# Side-chain swaps in a minibinder against a nuclear transport factor 2 family protein

The target was a nuclear transport factor 2 family protein from Marinobacteraceae.

Target sequence: MSRILRILFMAFIASVHPVVAETLPDRDALTQKTRAFMGTLSEGDATGAYRSLRPYLGVPATPFDKAAKKADDYARQVRERAGDPVGVSLAREAAIGHDFHRVTWLQKFPAAAVAWQFTFYQPDDGWKLVGISYTTDLESLYRPVTR

Starting binder sequence: SDWMQSFGSPYFIALDVIANRAKQPDVTLEELDELAAAAQETYQRYQEAVASGELNEDEDIQKAAEEFLQETLATIEARKRELQ

Structure prediction before any mutation:
Amino acid sequence: MSRILRILFMAFIASVHPVVAETLPDRDALTQKTRAFMGTLSEGDATGAYRSLRPYLGVPATPFDKAAKKADDYARQVRERAGDPVGVSLAREAAIGHDFHRVTWLQKFPAAAVAWQFTFYQPDDGWKLVGISYTTDLESLYRPVTR
Amino acid sequence: SDWMQSFGSPYFIALDVIANRAKQPDVTLEELDELAAAAQETYQRYQEAVASGELNEDEDIQKAAEEFLQETLATIEARKRELQ
Repeated sequence: MSRILRILFMAFIASVHPVVAETLPDRDALTQKTRAFMGTLSEGDATGAYRSLRPYLGVPATPFDKAAKKADDYARQVRERAGDPVGVSLAREAAIGHDFHRVTWLQKFPAAAVAWQFTFYQPDDGWKLVGISYTTDLESLYRPVTR
Repeated sequence: SDWMQSFGSPYFIALDVIANRAKQPDVTLEELDELAAAAQETYQRYQEAVASGELNEDEDIQKAAEEFLQETLATIEARKRELQ
């Protein structure tokens, strides 16, 4: 039985230490990163928009990667029905204490809008992305946000 | 007709919260046992939601959920060994 095999096993274990996800430092960074996502999305590059946020994932990547593919199809369908985007605007921010932060953007079209919502989690210092949602049903956004 | 979840299932988020709590320096052995039970219950509720049709998740996402449970339980067990 070879010491080389034992050394290779120990080196393999040492090489497979956890990769710490990147984090965003503060809420302004969340707004800036999600604004950049909305810009890339509105240029017609949903895959690139998702890729720009992928380093900050706080949850497993498989659902995120599948969602990026579905979002490309969704964005194409929206353009067929609503035309080219004409702008974006920050619609809403919400928080649960210092631990969760949610940013909502509107992607505007000549006669419609799509809301995009990003959820971030901060268990320590630094924000991680834990969710993306979107809708054309804007009913909940008409309700006032408590000041 | 409400929000379409692109990703970020409540079950995946709950497992992440549990895993991060287990990593905190002030966690106790009793709390780690509670976190392990909570992680297993979270996964059981996920499986029930898939089986009932409440969640429509493909096999790759279901496999990622099982793997994430196992990673979370491994984190808890490693912390228990550190505190013993």

Every structure and every shift in binding described here was computed, not measured.

1. The D16I+Q24E swaps seemed to hurt predicted binding, so the starting design remained the reference, the best so far. In the binder's first helix, I16 traded a salt bridge to target K128 for contact with target G58, V59 and Y121. In the following loop, E24 lost the hydrogen bond to target D124. Placing an acid near that aspartate may have been costly, but neither swap was tested alone.

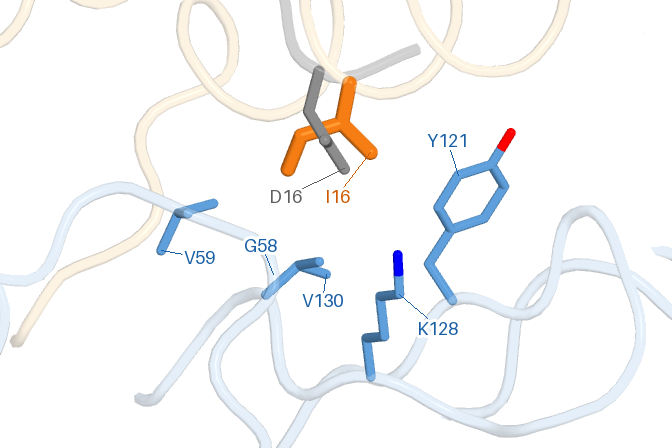
D16I beside target G58, V59, Y121 and K128, with the old side chain gray, the new one orange and target residues blue. The close-ups each come from a single predicted structure, whose polar contacts are dashed; the text counts only contacts that most of the models share.

2. Carrying Q5M+F12W, the binder was predicted to be far weaker than the reference. On its strand, Q5 had hydrogen-bonded to target S133, while F12 in the first helix had rested against target P60 and P63. The variant could not be placed reliably, leaving the missing hydrogen bond and the bulkier ring as possible causes only.

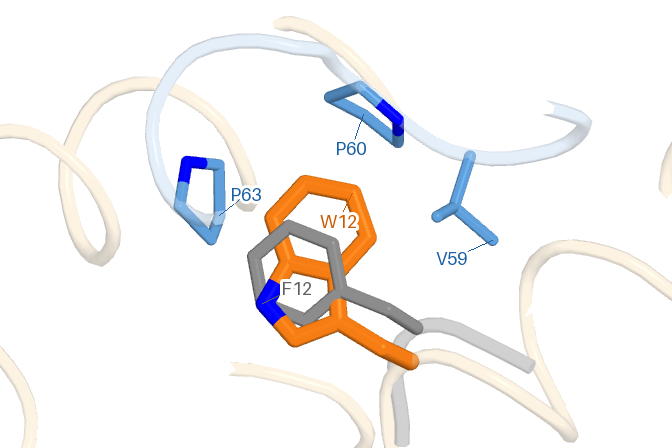
F12W, overlaid on the reference pose, near target V59, P60 and P63.

3. For W3L+F7Y, the computed change in binding was a decrease. The binder's loop residue W3 had covered target A115 to Q117 and S133 to T135, whereas L3 only grazed Y134. On the binder's strand, Y7 gained hydrogen bonds to the backbone of target V59 and P60 but stopped packing against L129 and I132. Either loss of packing could have contributed.

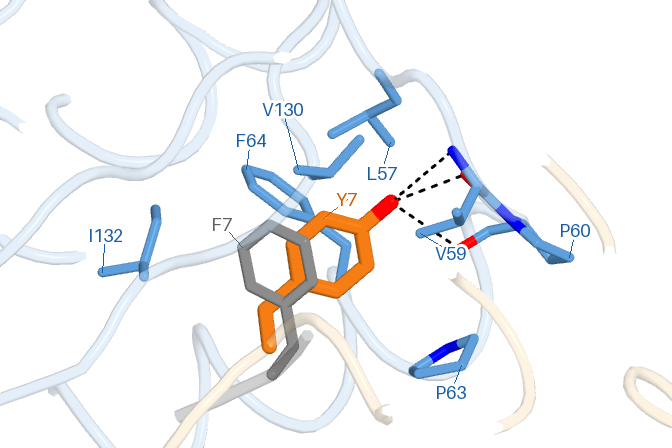
F7Y among target L57, V59, P60, P63 and F64.

4. Basically, W3F left predicted binding where it was, and the reference kept W3. Phenylalanine reached the same patch of target strands, missing only W116. A smaller aromatic ring apparently covered this surface about as well as tryptophan.

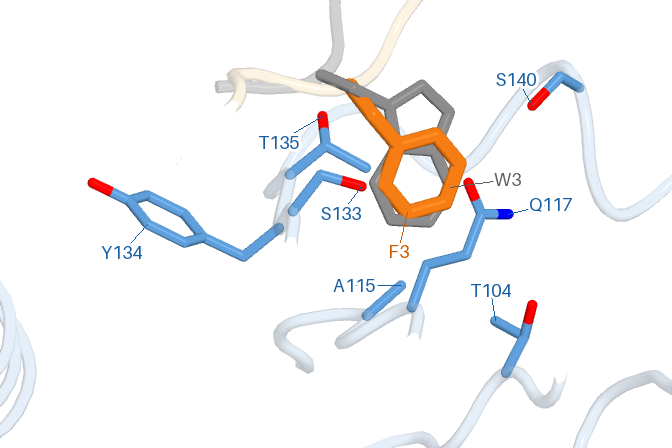
W3F against target A115, Q117, S133, Y134 and T135.

5. The Q24K swap seemed to help modelled binding, and this design became the reference. Where the binder's glutamine had hydrogen-bonded to target D124, lysine formed a salt bridge with it and a hydrogen bond to the backbone of P123. Pairing opposite charges at this target loop plausibly explained the gain.

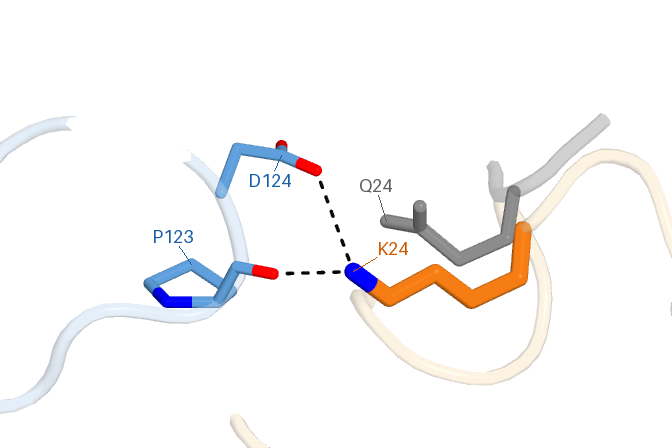
Q24K next to target P123 and D124.

6. With F7R, the binder was expected to be far weaker than the reference. Its F7 had nestled in a hydrophobic pocket formed by target L57, V59, P63, F64 and L129 to I132. No dependable complex emerged for arginine, probably because burying a charge among nonpolar residues is expensive.

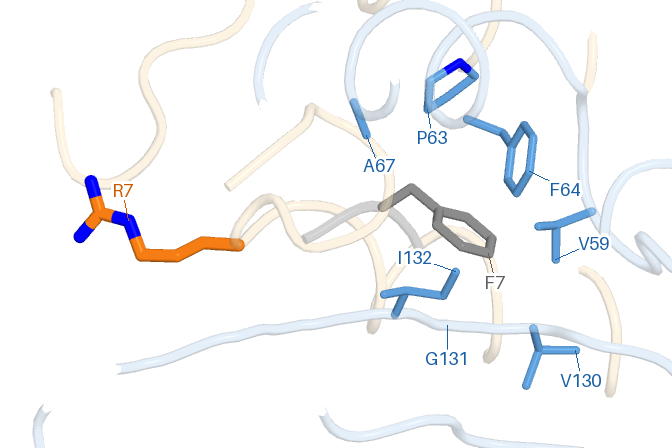
F7R, overlaid on the reference pose, among target V59, P63, F64 and I132.

7. The predicted effect of D16F was an increase in binding, and it joined K24 in the reference. In the preceding reference, binder D16 had simply lain against target V59, without its original salt bridge. F16 reached target G58, Y121, K128 and V130, suggesting that this largely nonpolar patch preferred a hydrophobic partner. Binder W3 also gained a hydrogen bond to target S140.

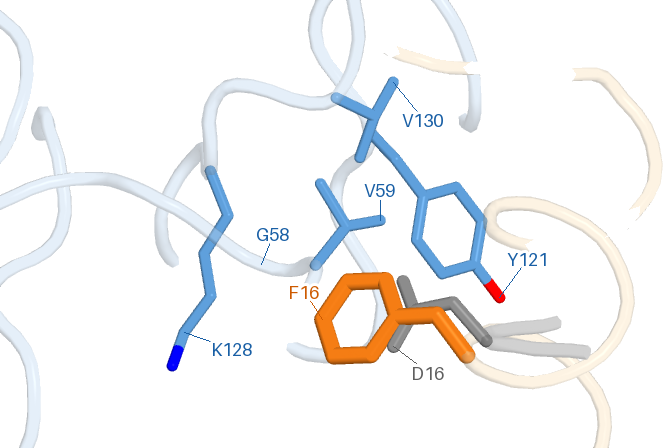
D16F beside target G58, Y121, K128 and V130.

8. In short, F7N pushed computed binding downward. Asparagine hydrogen-bonded to the backbone of target I132 but packed against only P63 and F64, so the small polar side chain likely left the pocket underfilled. Binder W3 also lost its bond to target S140, and binder S6 its contact with target Y134.

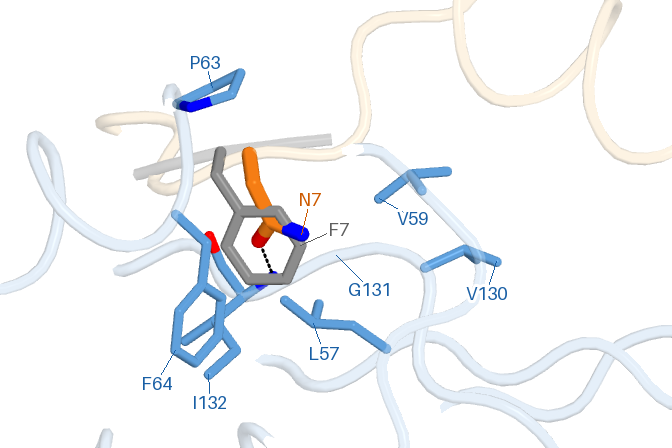
F7N among target V59, P63, F64 and I132.

9. The A64I swap appeared to hurt in the prediction. In the binder's third helix, A64 had only brushed target P60, T62 and P63. Isoleucine pressed against P60 and T62, while binder I61 gained contact with target T62 and binder F12 lost touch with target V59. The branched side chain may have disturbed the neighbouring fit, though the contacts did not establish that.

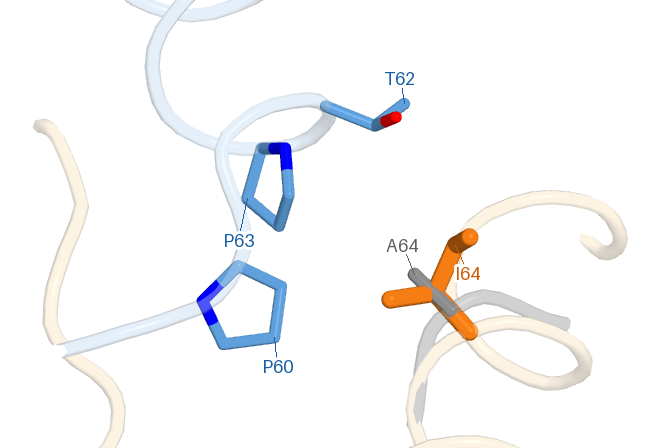
A64I facing target P60, T62 and P63.

10. Carrying I13V, the binder was predicted to bind much like the reference, which retained I13. From the first helix, both side chains touched target F100 and V130, so isoleucine's extra methyl group apparently added little.

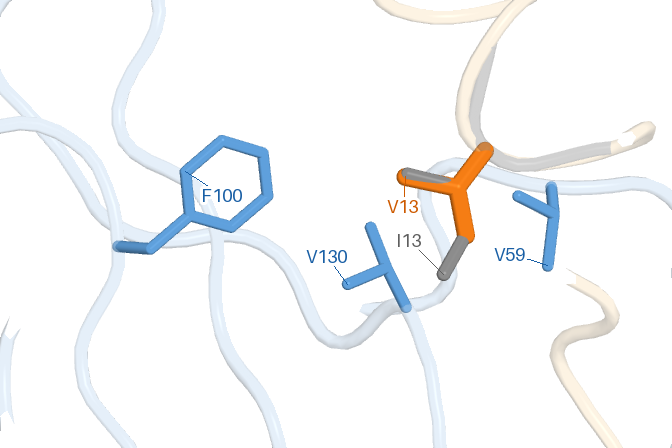
I13V near target V59, F100 and V130.

11. For F7L, the modelled result was a decrease in binding. Leucine preserved the backbone pairing with target I132 and much of the pocket contact, but no longer reached L57 or P63. Hydrophobic character alone seemed insufficient without the length and flat shape of the phenyl ring.

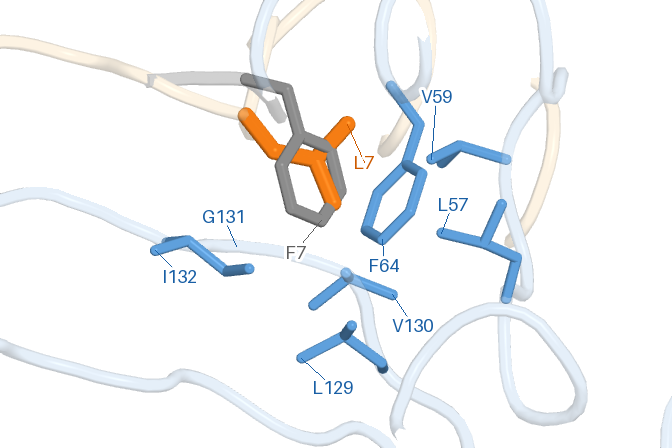
F7L among target L57, V59, F64 and I132.

12. Put simply, S6W+F7R drove predicted binding sharply downward. On the binder's strand, S6 had hydrogen-bonded to target Y50 and lain against I132 and Y134. The variant had no trustworthy placement on the target. Since F7R alone had done the same, this design said little about tryptophan at position 6.

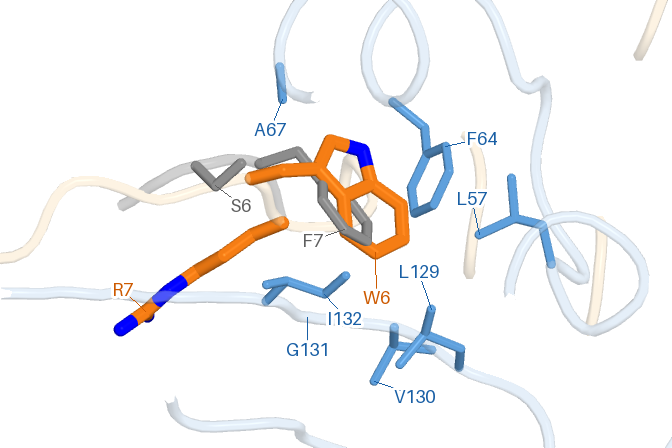
S6W+F7R with target L57, F64, V130 and I132.

13. The D2S swap seemed to do nothing for computed binding and was not kept. Near the binder's N terminus, serine retained the backbone hydrogen bond to target T135 and added a hydrogen bond to D137. Removing an acid beside another acid might ordinarily help, and the contacts did not explain why it made no difference.

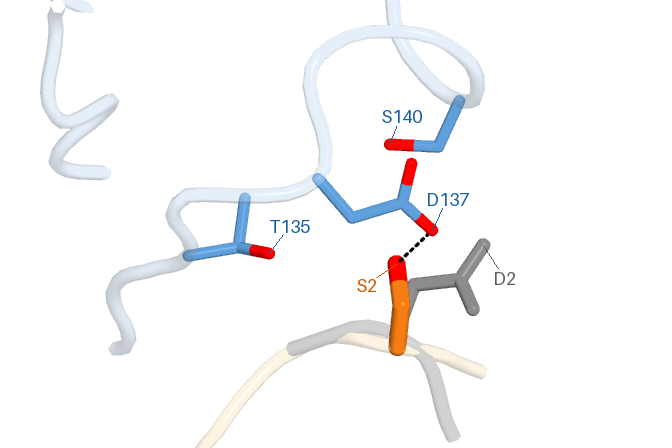
D2S near target T135, D137 and S140.

14. With F12K+N20D, the binder was modelled as far weaker than the reference, and its bound position was uncertain. Both swaps fell in the first helix, where F12 had touched target V59, P60 and P63, and N20 had touched target P123. Lysine may have suited that nonpolar surface poorly, or aspartate may have been repelled by target D124; their effects could not be separated.

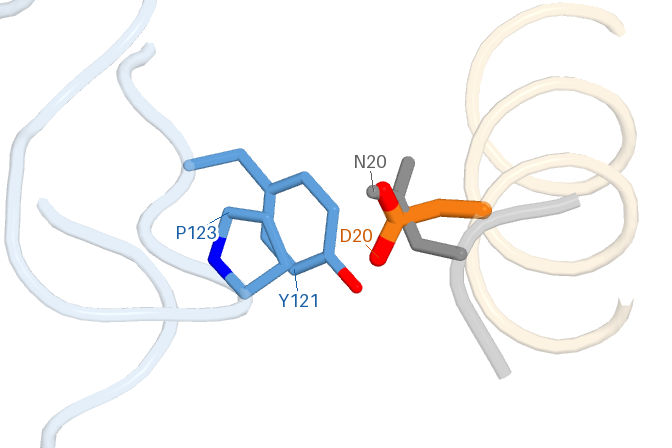
N20D beside target Y121 and P123.

15. The computed change for S6A+F16L was an increase in binding, and both swaps entered the reference. Binder A6 replaced the hydrogen bond to target Y50 with nonpolar contact, keeping its interactions with I132 and Y134. Binder L16 still met target G58 and Y121, gained V59, and gave up K128 and V130. Either residue may have fitted better, but neither could be credited alone.

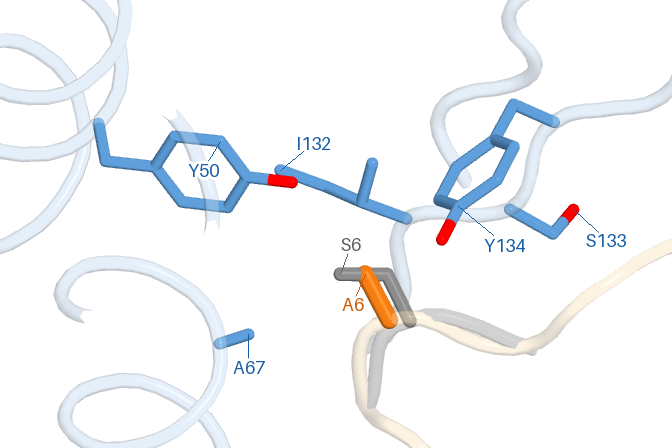
S6A against target Y50, I132 and Y134.

16. Basically, F12Y sent predicted binding steeply downward and was discarded. Tyrosine still rested on target P60 and P63 and also reached V59, while binder A64 lost contact with target T62. These small shifts did not explain so large a drop, although a poorly accommodated hydroxyl was one possibility.

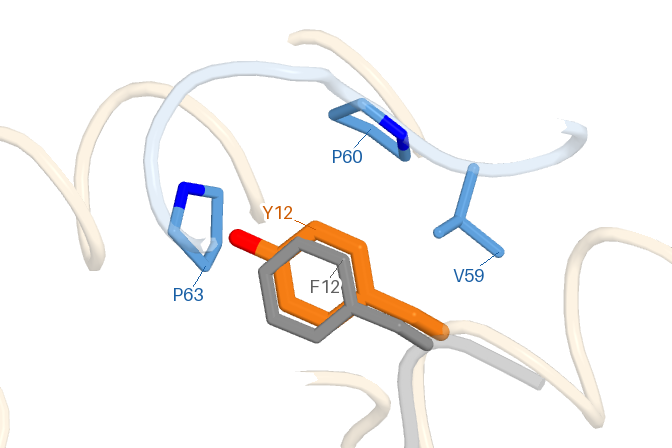
F12Y beside target V59, P60 and P63.

The best design overall was design 15, which differed from the start by S6A+D16L+Q24K. It was predicted to bind far better than the start, with a confidently modelled interface.

Final binder sequence: SDWMQAFGSPYFIALLVIANRAKKPDVTLEELDELAAAAQETYQRYQEAVASGELNEDEDIQKAAEEFLQETLATIEARKRELQ

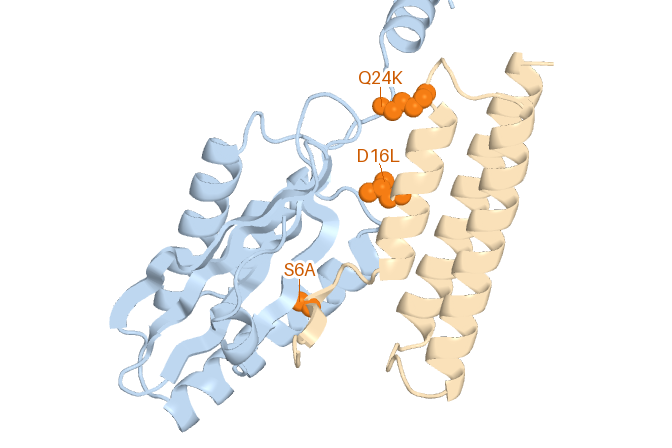
The final complex, with the target pale blue, the binder pale orange and the side chains of S6A+D16L+Q24K as orange spheres.

The predictions favored a binder whose strand paired, through the backbone of M4 and A6, with target Y134 and I132, and set F7 into the adjoining hydrophobic pocket. Leucine, asparagine and especially arginine fell short of phenylalanine there. Position 3 was served by either tryptophan or phenylalanine lying across the target's strands.

Along the binder's first helix, they favored F12 against target P60 and P63, isoleucine or valine at 13, and a hydrophobic residue at 16 facing target G58 and Y121. Phenylalanine at 16 improved predicted binding on its own, and leucine did better still when accompanied by A6. Position 24 benefited from lysine opposite target D124. Binder D58 and D60 formed salt bridges with target K66 in both the starting and final designs, but were never varied.

The predictions argued against charged or small polar residues at binder position 7, tyrosine at 12 and the bulk of isoleucine at 64. Leucine at 3, tyrosine at 7, tryptophan or lysine at 12, and acids at 20 or 24 also looked risky, though each appeared only alongside another swap.